User: The target is a MoaD/ThiS family protein from Nitrososphaerota.

Target sequence: MRNMHLTEGDYRKVVVRILGPLREVEERGVMEISVESDMSLLDVLKRLPERLRERVLVNGDIAPDILVLVNNAELSCFESPKNIRVGVEDIREIVLIPVIHGG

Starting minibinder: SIRADLSGASKKDIKEMVRLNAEMDKLIESPDGPQKEELMSKMDQFKALVIKAVTFRDASGNIVKYKDMSSGDKITVMAQGREAMRELNQ

Predicted structure:
Amino acid sequence: MRNMHLTEGDYRKVVVRILGPLREVEERGVMEISVESDMSLLDVLKRLPERLRERVLVNGDIAPDILVLVNNAELSCFESPKNIRVGVEDIREIVLIPVIHGG
Amino acid sequence: SIRADLSGASKKDIKEMVRLNAEMDKLIESPDGPQKEELMSKMDQFKALVIKAVTFRDASGNIVKYKDMSSGDKITVMAQGREAMRELNQ
């Protein structure tokens, strides 16, 4: 018998770092998630553990008090962050930063 | 792939990029979370300075303008810039 091999779109690991008060729902402050090259940033965030996902995503979108860095670059560098893809942008690391709004 | 080339950047601009990057890292690591406006302002300043001071080159060594880069290349060169500034801050 032969094992089946996936020959399309590599699976890869993305490191997710969780900072500040978000560590209340993820005590290690870091995790790896398995993703596919054609997944969007939002698709990746939907794979977070439920408690963390519910804090980071509100109505299917990134919560307004969370800043996201992709490979150390803040999302405002991009016109359409929901459309950035793991394989196209070579996403290796996501940092989730709960921020304080000024008012 | 596109890479950041720091060799032509002035000493003044290098020092300022190092300072901004260190301040960004400190804000990001704030135990209670950073003020959004302060962090984003420093990120915008850092980005603008990298675009001004750093040369970007393709695999053949040809200069590539930041505005002409794909989203992935923009992420890559900014990440290279931040890592280079961390190394210079040693």
């Amino acid at each position: 018998m032969r094992n089946m091999h996936l020959t399309e779109g590599d699976y890869r690991k993305v490191v997710v770092r969780i900072l500040g008060p978000l560590r209340e729902v993820e005590e290690r402050g870091v995790m790896e998630i398995s993703v596919e090259s054609d997944m969007s940033l939002l698709d990746v965030l939907k794979r977070l553990p439920e408690r963390l996902r519910e804090r980071v995503l509100v109505n299917g979108d990134i919560a307004p008090d969370i800043l996201v860095l992709v490979n150390n670059a803040e999302l405002s560098c991009f016109e359409s962050p929901k459309n950035i893809r793991v394989g196209v942008e070579d996403i290796r690391e996501i940092v989730l930063i709960p921020v304080i709004h000024g008012g | 792939s596109i890479r950041a080339d720091l060799s032509g950047a002035s000493k003044k601009d290098i020092k300022e990029m190092v300072r901004l990057n260190a301040e960004m890292d400190k804000l990001i690591e704030s135990p209670d979370g950073p003020q959004k406006e302060e962090l984003m302002s420093k990120m915008d300043q850092f980005k603008a300075l990298v675009i001004k001071a750093v040369t970007f080159r393709d695999a053949s060594g040809n200069i590539v303008k930041y505005k002409d880069m794909s989203s992935g290349d923009k992420i890559t060169v900014m990440a290279q810039g931040r890592e280079a500034m961390r190394e210079l801050n040693q």

Advisor: All the structures and binding effects discussed here are computed predictions, not measurements.

User: What does P34F+Q35L+K74Y do to the binder?

Advisor: The binder's loop residue P34 rests on target I97 and V99 and shares a backbone hydrogen bond with I100. Q35 also touches target I100, while K74, on helix 3, grazes target C77 and F78. The swaps are predicted to be strongly deleterious. No reliable bound pose emerges, perhaps because the loop needs proline's rigidity to align its backbone.

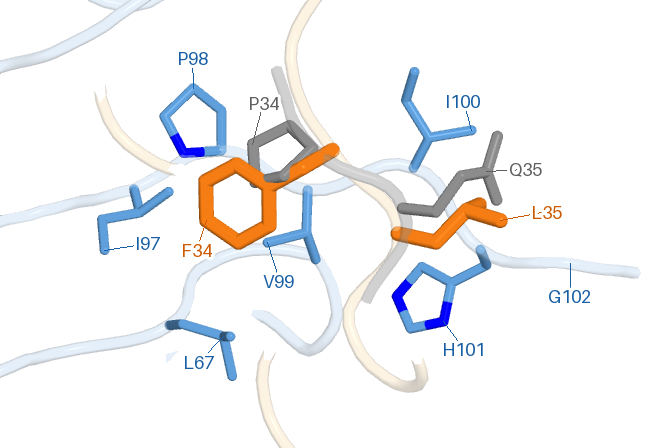
P34F+Q35L overlaid on the parent's pose near target I97, V99 and I100, with old side chains gray, new ones orange and target residues blue. Each close-up shows one of several predicted models, with close polar atoms joined by dashes; a bond that most other predictions lack is treated as absent in the text.

User: What about L39K+M78I+R82D?

Advisor: L39, on helix 2, lies against target L67. On helix 3, M78 brushes target A73 and R82 hydrogen-bonds to the backbone of target N72. Computed binding goes down sharply, leaving no convincing complex. Lysine may pay for burying its charge against leucine, and aspartate cannot replace arginine as a hydrogen-bond donor.

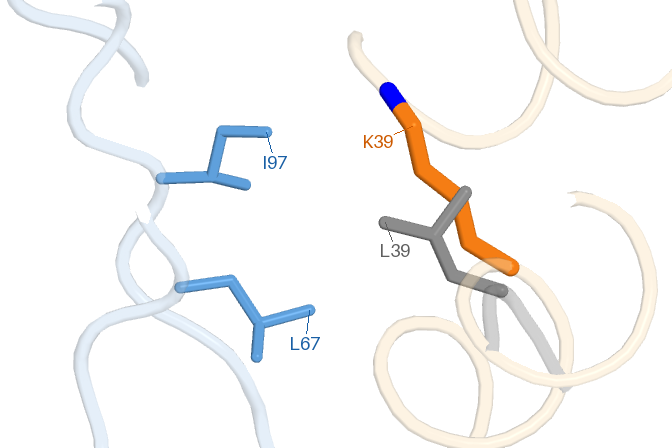
L39K overlaid on the parent's pose beside target L67 and I97.

User: And E29W+M43K+R82Y?

Advisor: E29, on helix 1, just reaches target L19. M43, on helix 2, meets target E74, and R82 holds target N72. This design is expected to be a much weaker binder. Its placement is uncertain, but losing the nonpolar methionine or arginine's hydrogen bond could each contribute.

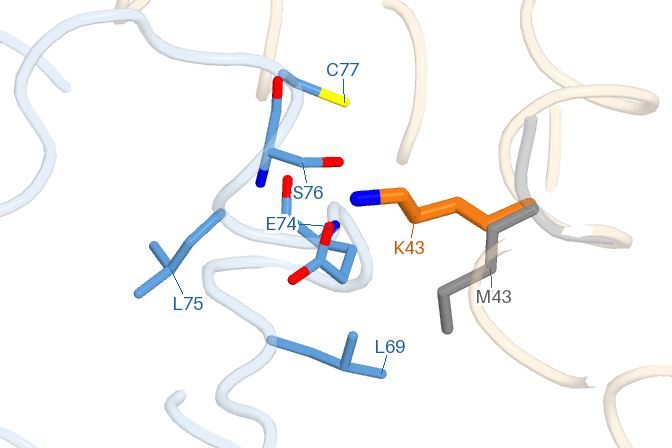
M43K overlaid on the parent's pose near target L69 and E74.

User: How does S71M+R82L+R86S fare?

Advisor: Along helix 3, S71 touches target F78, while R82 and R86 both hydrogen-bond to target N72. The combination is predicted to be highly deleterious, with no dependable pose. Leucine's side chain cannot hydrogen-bond, and serine is probably too short to reach the asparagine.

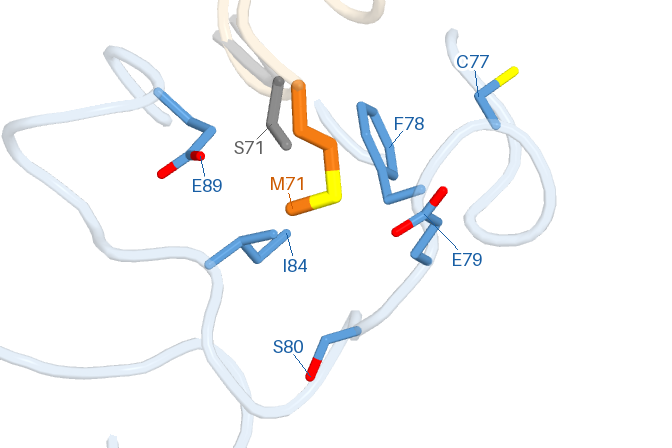
S71M overlaid on the parent's pose near target F78, I84 and E89.

User: What happens with G33E+M43F+D44K?

Advisor: G33, in the loop, skims target P21, P98 and I100. M43 contacts target E74, and D44 grazes target S76. Computed binding goes up, and this design becomes the parent. E33 settles against target P21, P98, V99 and I100, and F43 adds target L69, while K44 has no lasting partner. Fuller packing at 33 and 43 plausibly helps, though neither swap is tested alone.

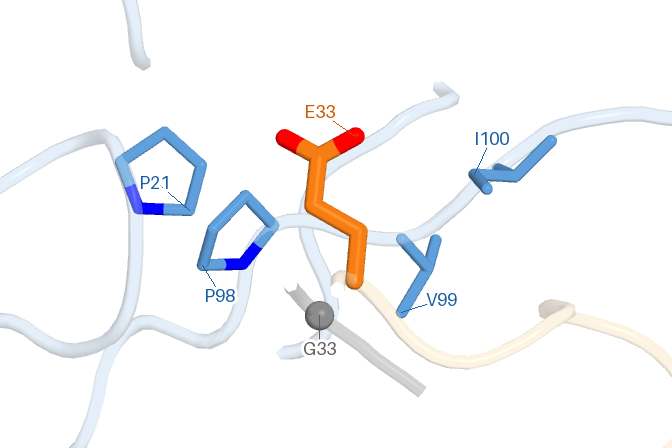
G33E beside target P21, P98, V99 and I100.

User: What about P34E+F43L+R82Q?

Advisor: P34 sits on target V99 and pairs with the I100 backbone, F43 covers target L69 and E74, and R82 bonds to target N72. The result is expected to be a far weaker binder. It cannot be placed reliably, possibly because three separate anchors change together.

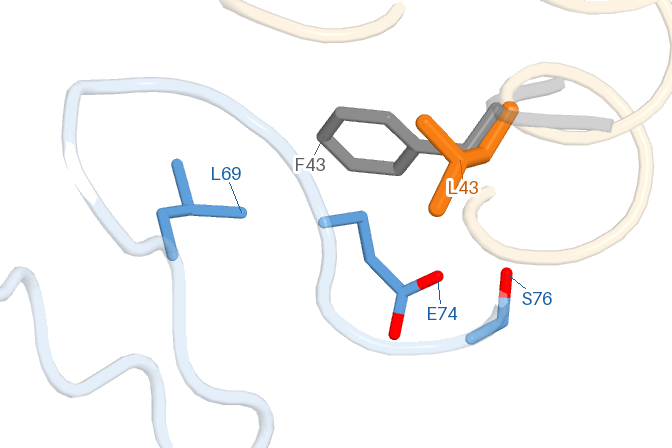
F43L overlaid on the parent's pose near target L69 and E74.

User: And S71E+T76H+A79G?

Advisor: These helix 3 residues do little in the parent: S71 grazes target F78 and E89, T76 has no stable contact, and A79 brushes target N71. The swaps are predicted to be strongly beneficial and are carried forward. E71 hydrogen-bonds to the backbone of target E79 and S80, plausibly because carboxylates suit backbone NH groups. H76 finds no steady partner, G79 skims target N71 and N72, and K44 now meets target S76. Individual contributions remain unresolved.

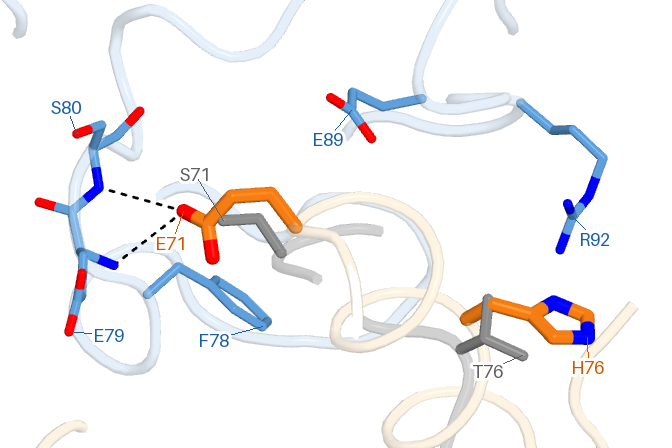
S71E+T76H with target F78, E79, S80 and E89.

User: What does L39V+G72R+R82K do?

Advisor: L39 contacts target L67, G72 just reaches target E89, and R82 bonds to both backbone and side chain of target N72. Computed binding goes down steeply. V39 keeps its partner and R72 leans on target E89, but K82 touches target N72 without hydrogen bonds. Binder K47 also loses its bond to target C77. Positive charge alone seems insufficient at 82.

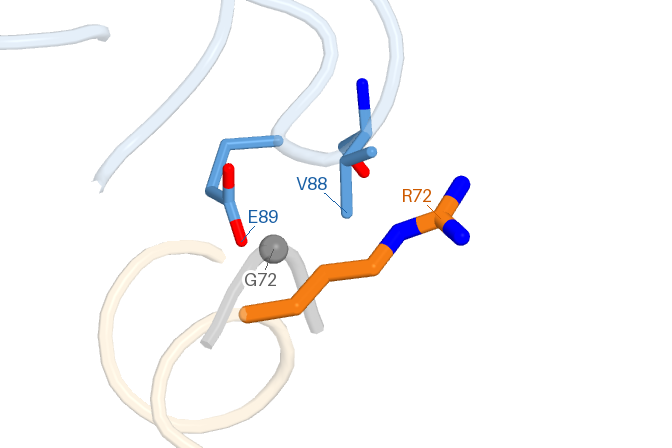
G72R beside target V88 and E89.

User: How about E33N+Q35P+E71T?

Advisor: E33 lies across target P21 and P98 through I100, Q35 touches target I100, and E71 bonds to target E79 and S80. This set is predicted to be neutral, so the parent stays. N33 keeps the same partners, P35 makes only faint contact, and T71 rests on target I84. That packing, and a new bond from binder E37 to the target G102 backbone, may offset the lost hydrogen bonds.

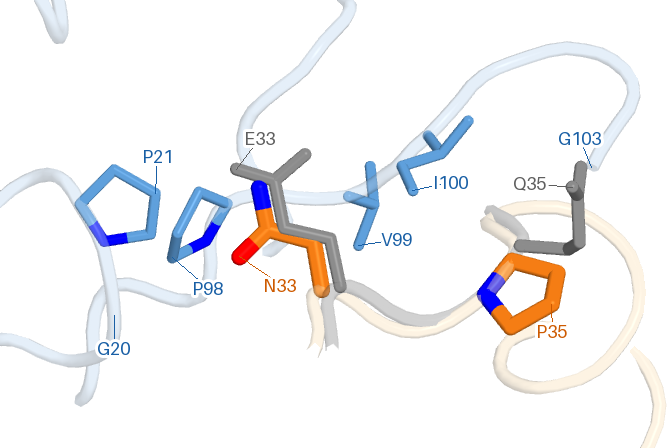
E33N+Q35P near target P21, P98, V99 and I100.

User: And P34L+F43K+K74W?

Advisor: P34 sits against target I97 and V99, F43 against target L69, A73 and E74, and K74 against target F78. The design is expected to be a much weaker binder and has no trustworthy pose. As with M43K, a charge beside target L69 may be costly, although the accompanying swaps could also be responsible.

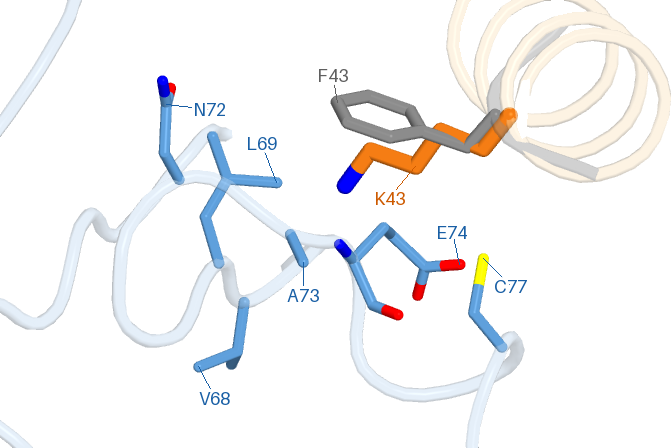
F43K overlaid on the parent's pose near target L69, A73 and E74.

User: What comes of P34K+Y66I+R82Y?

Advisor: P34 pairs with the target I100 backbone, loop residue Y66 brushes target F78, and R82 bonds to target N72. Computed binding goes down a long way. There is no credible complex to inspect, but the result fits a need for proline at 34, arginine at 82, or both.

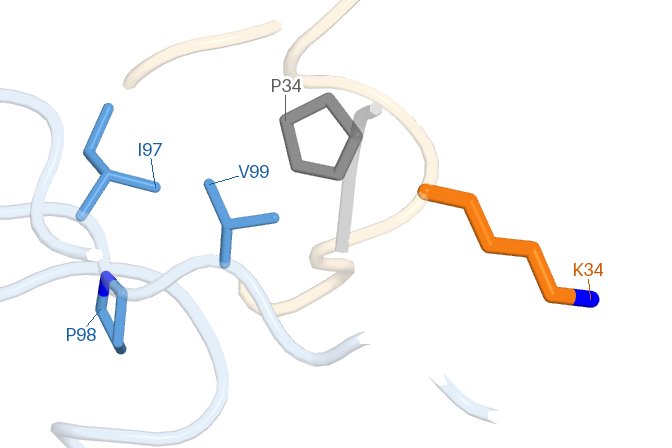
P34K beside target I97, P98 and V99.

User: What about I28F+E33L+Q35Y?

Advisor: I28, on helix 1, touches target I97, E33 spans the patch around target P98, and Q35 meets target I100. The swaps are predicted to be severely deleterious. F28 adds target L19 and L69, and Y35 keeps its partner, but L33 misses target V99, and P34 loses its packing on target I97 and V99. The extra bulk may unseat the loop.

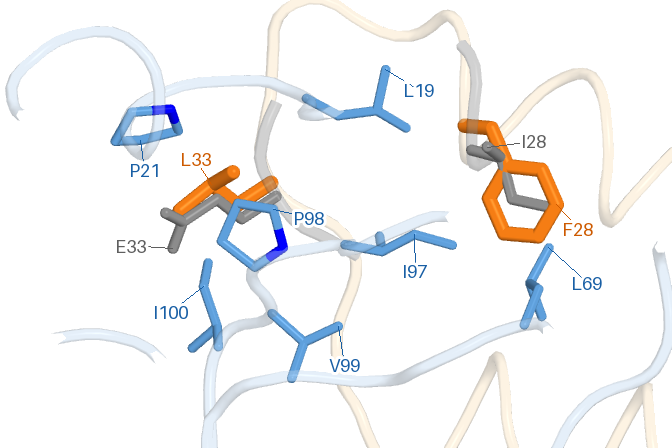
I28F+E33L with target L19, P21, L69 and I97.

User: How does M40K+T55I+H76N do?

Advisor: M40, on helix 2, contacts target L67, while neither T55, on a strand, nor H76 has a steady target partner. This design is expected to be a stronger binder and becomes the parent. N76 hydrogen-bonds to target N71 and the E89 backbone, K40 still lies on target L67, presumably through its hydrocarbon stem, and I55 makes no stable contact. Asparagine's ability to donate and accept hydrogen bonds may help, but its effect is not isolated.

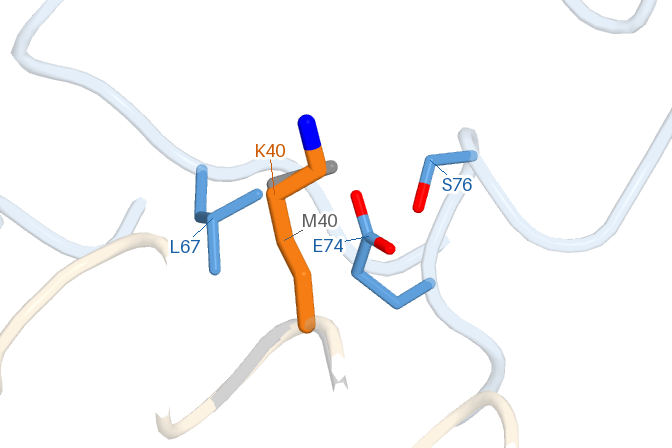
M40K near target L67, E74 and S76.

User: And E33L+Q35S+F43M?

Advisor: E33 covers target P21 and P98 through I100, Q35 touches target I100, and F43 rests on target L69, A73 and E74. Computed binding goes down. L33 and P34 both lose target V99, S35 retains only a glancing contact, and M43 trades target L69 for C77. Poorer coverage of these nonpolar residues is a likely cause.

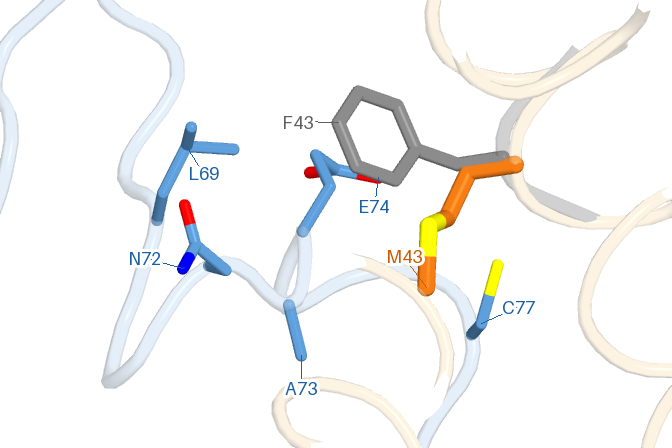
F43M among target L69, A73, E74 and C77.

User: What does E33Y+K44V+K47E do?

Advisor: E33 occupies that same patch. On helix 2, K44 touches target S76 and K47 hydrogen-bonds to the target C77 backbone. The combination is predicted to be strongly deleterious. Y33 keeps its partners, but V44 only grazes target C77, and E47 touches it without the bond. A backbone carbonyl there would suit lysine, a donor, better than glutamate.

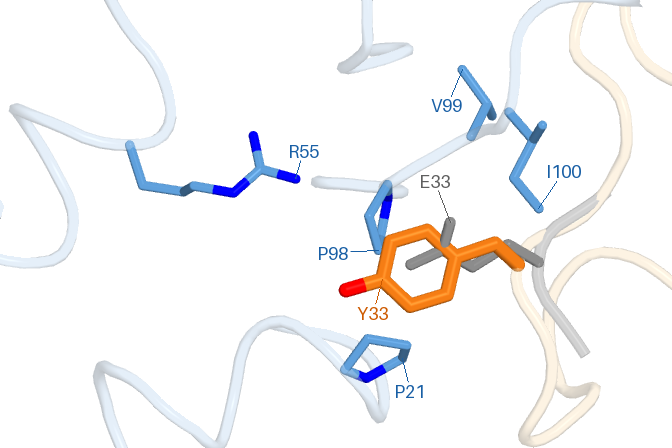
E33Y near target P21, R55, P98 and I100.

User: What about E71G+M78R+E83D?

Advisor: E71 bonds to the backbone of target E79 and S80, despite E79's nearby negative charge. M78 lies on target F78, and E83 brushes target N72. This design is expected to be a far weaker binder. The pose shifts, and although D83 bonds to target N72, G71 and R78 hardly reach the target, and K74 leaves target F78. Losing hydrogen bonds and aromatic packing together probably outweighs the gain.

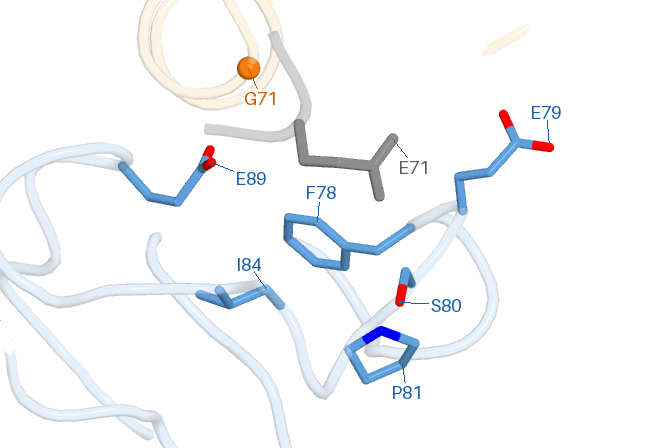
E71G beside target F78, E79, S80 and E89.

User: Which design is best overall?

Advisor: The one carrying G33E+M40K+M43F+D44K+T55I+S71E+T76N+A79G. It has a confidently modelled interface and is expected to be a much stronger binder than the starting design.

Its sequence: SIRADLSGASKKDIKEMVRLNAEMDKLIESPDEPQKEELKSKFKQFKALVIKAVIFRDASGNIVKYKDMSEGDKINVMGQGREAMRELNQ

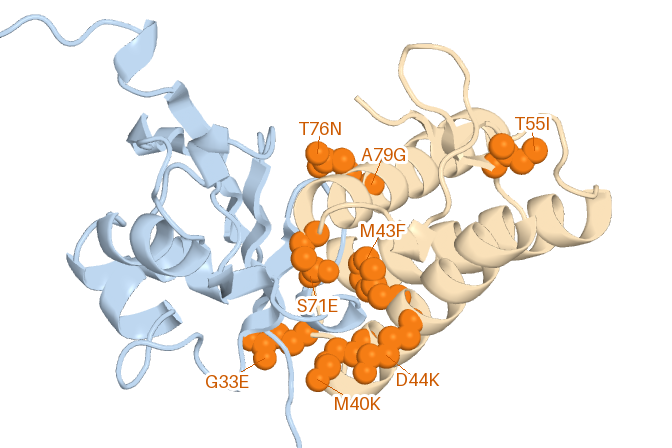
The whole final complex, with the target pale blue, the binder pale orange and side chains that differ from the start as orange spheres.

User: What does this target want from a binder?

Advisor: The swaps come in groups, so single-position preferences are inferences. In the binder's loop, the predictions favor P34, on target I97 and V99, with the backbones of P34 and K36 bonded to target I100. Glutamate or asparagine fits at 33.

On helix 2, they favor L39 against target L67, phenylalanine at 43 reaching target L69, and a donor such as K47 for the target C77 backbone. On helix 3, they favor R82 and R86 bonding to target N72, asparagine at 76 for target N71 and E89, and K74, I75 and M78 around target F78. Glutamate at 71 suits the target backbone at E79 and S80, though threonine appears tolerable.

The predictions argue against replacing P34 or R82, putting lysine at 39 or 43, reversing the charge at 47, or crowding 28, 33 and 35 with bulky hydrophobic side chains.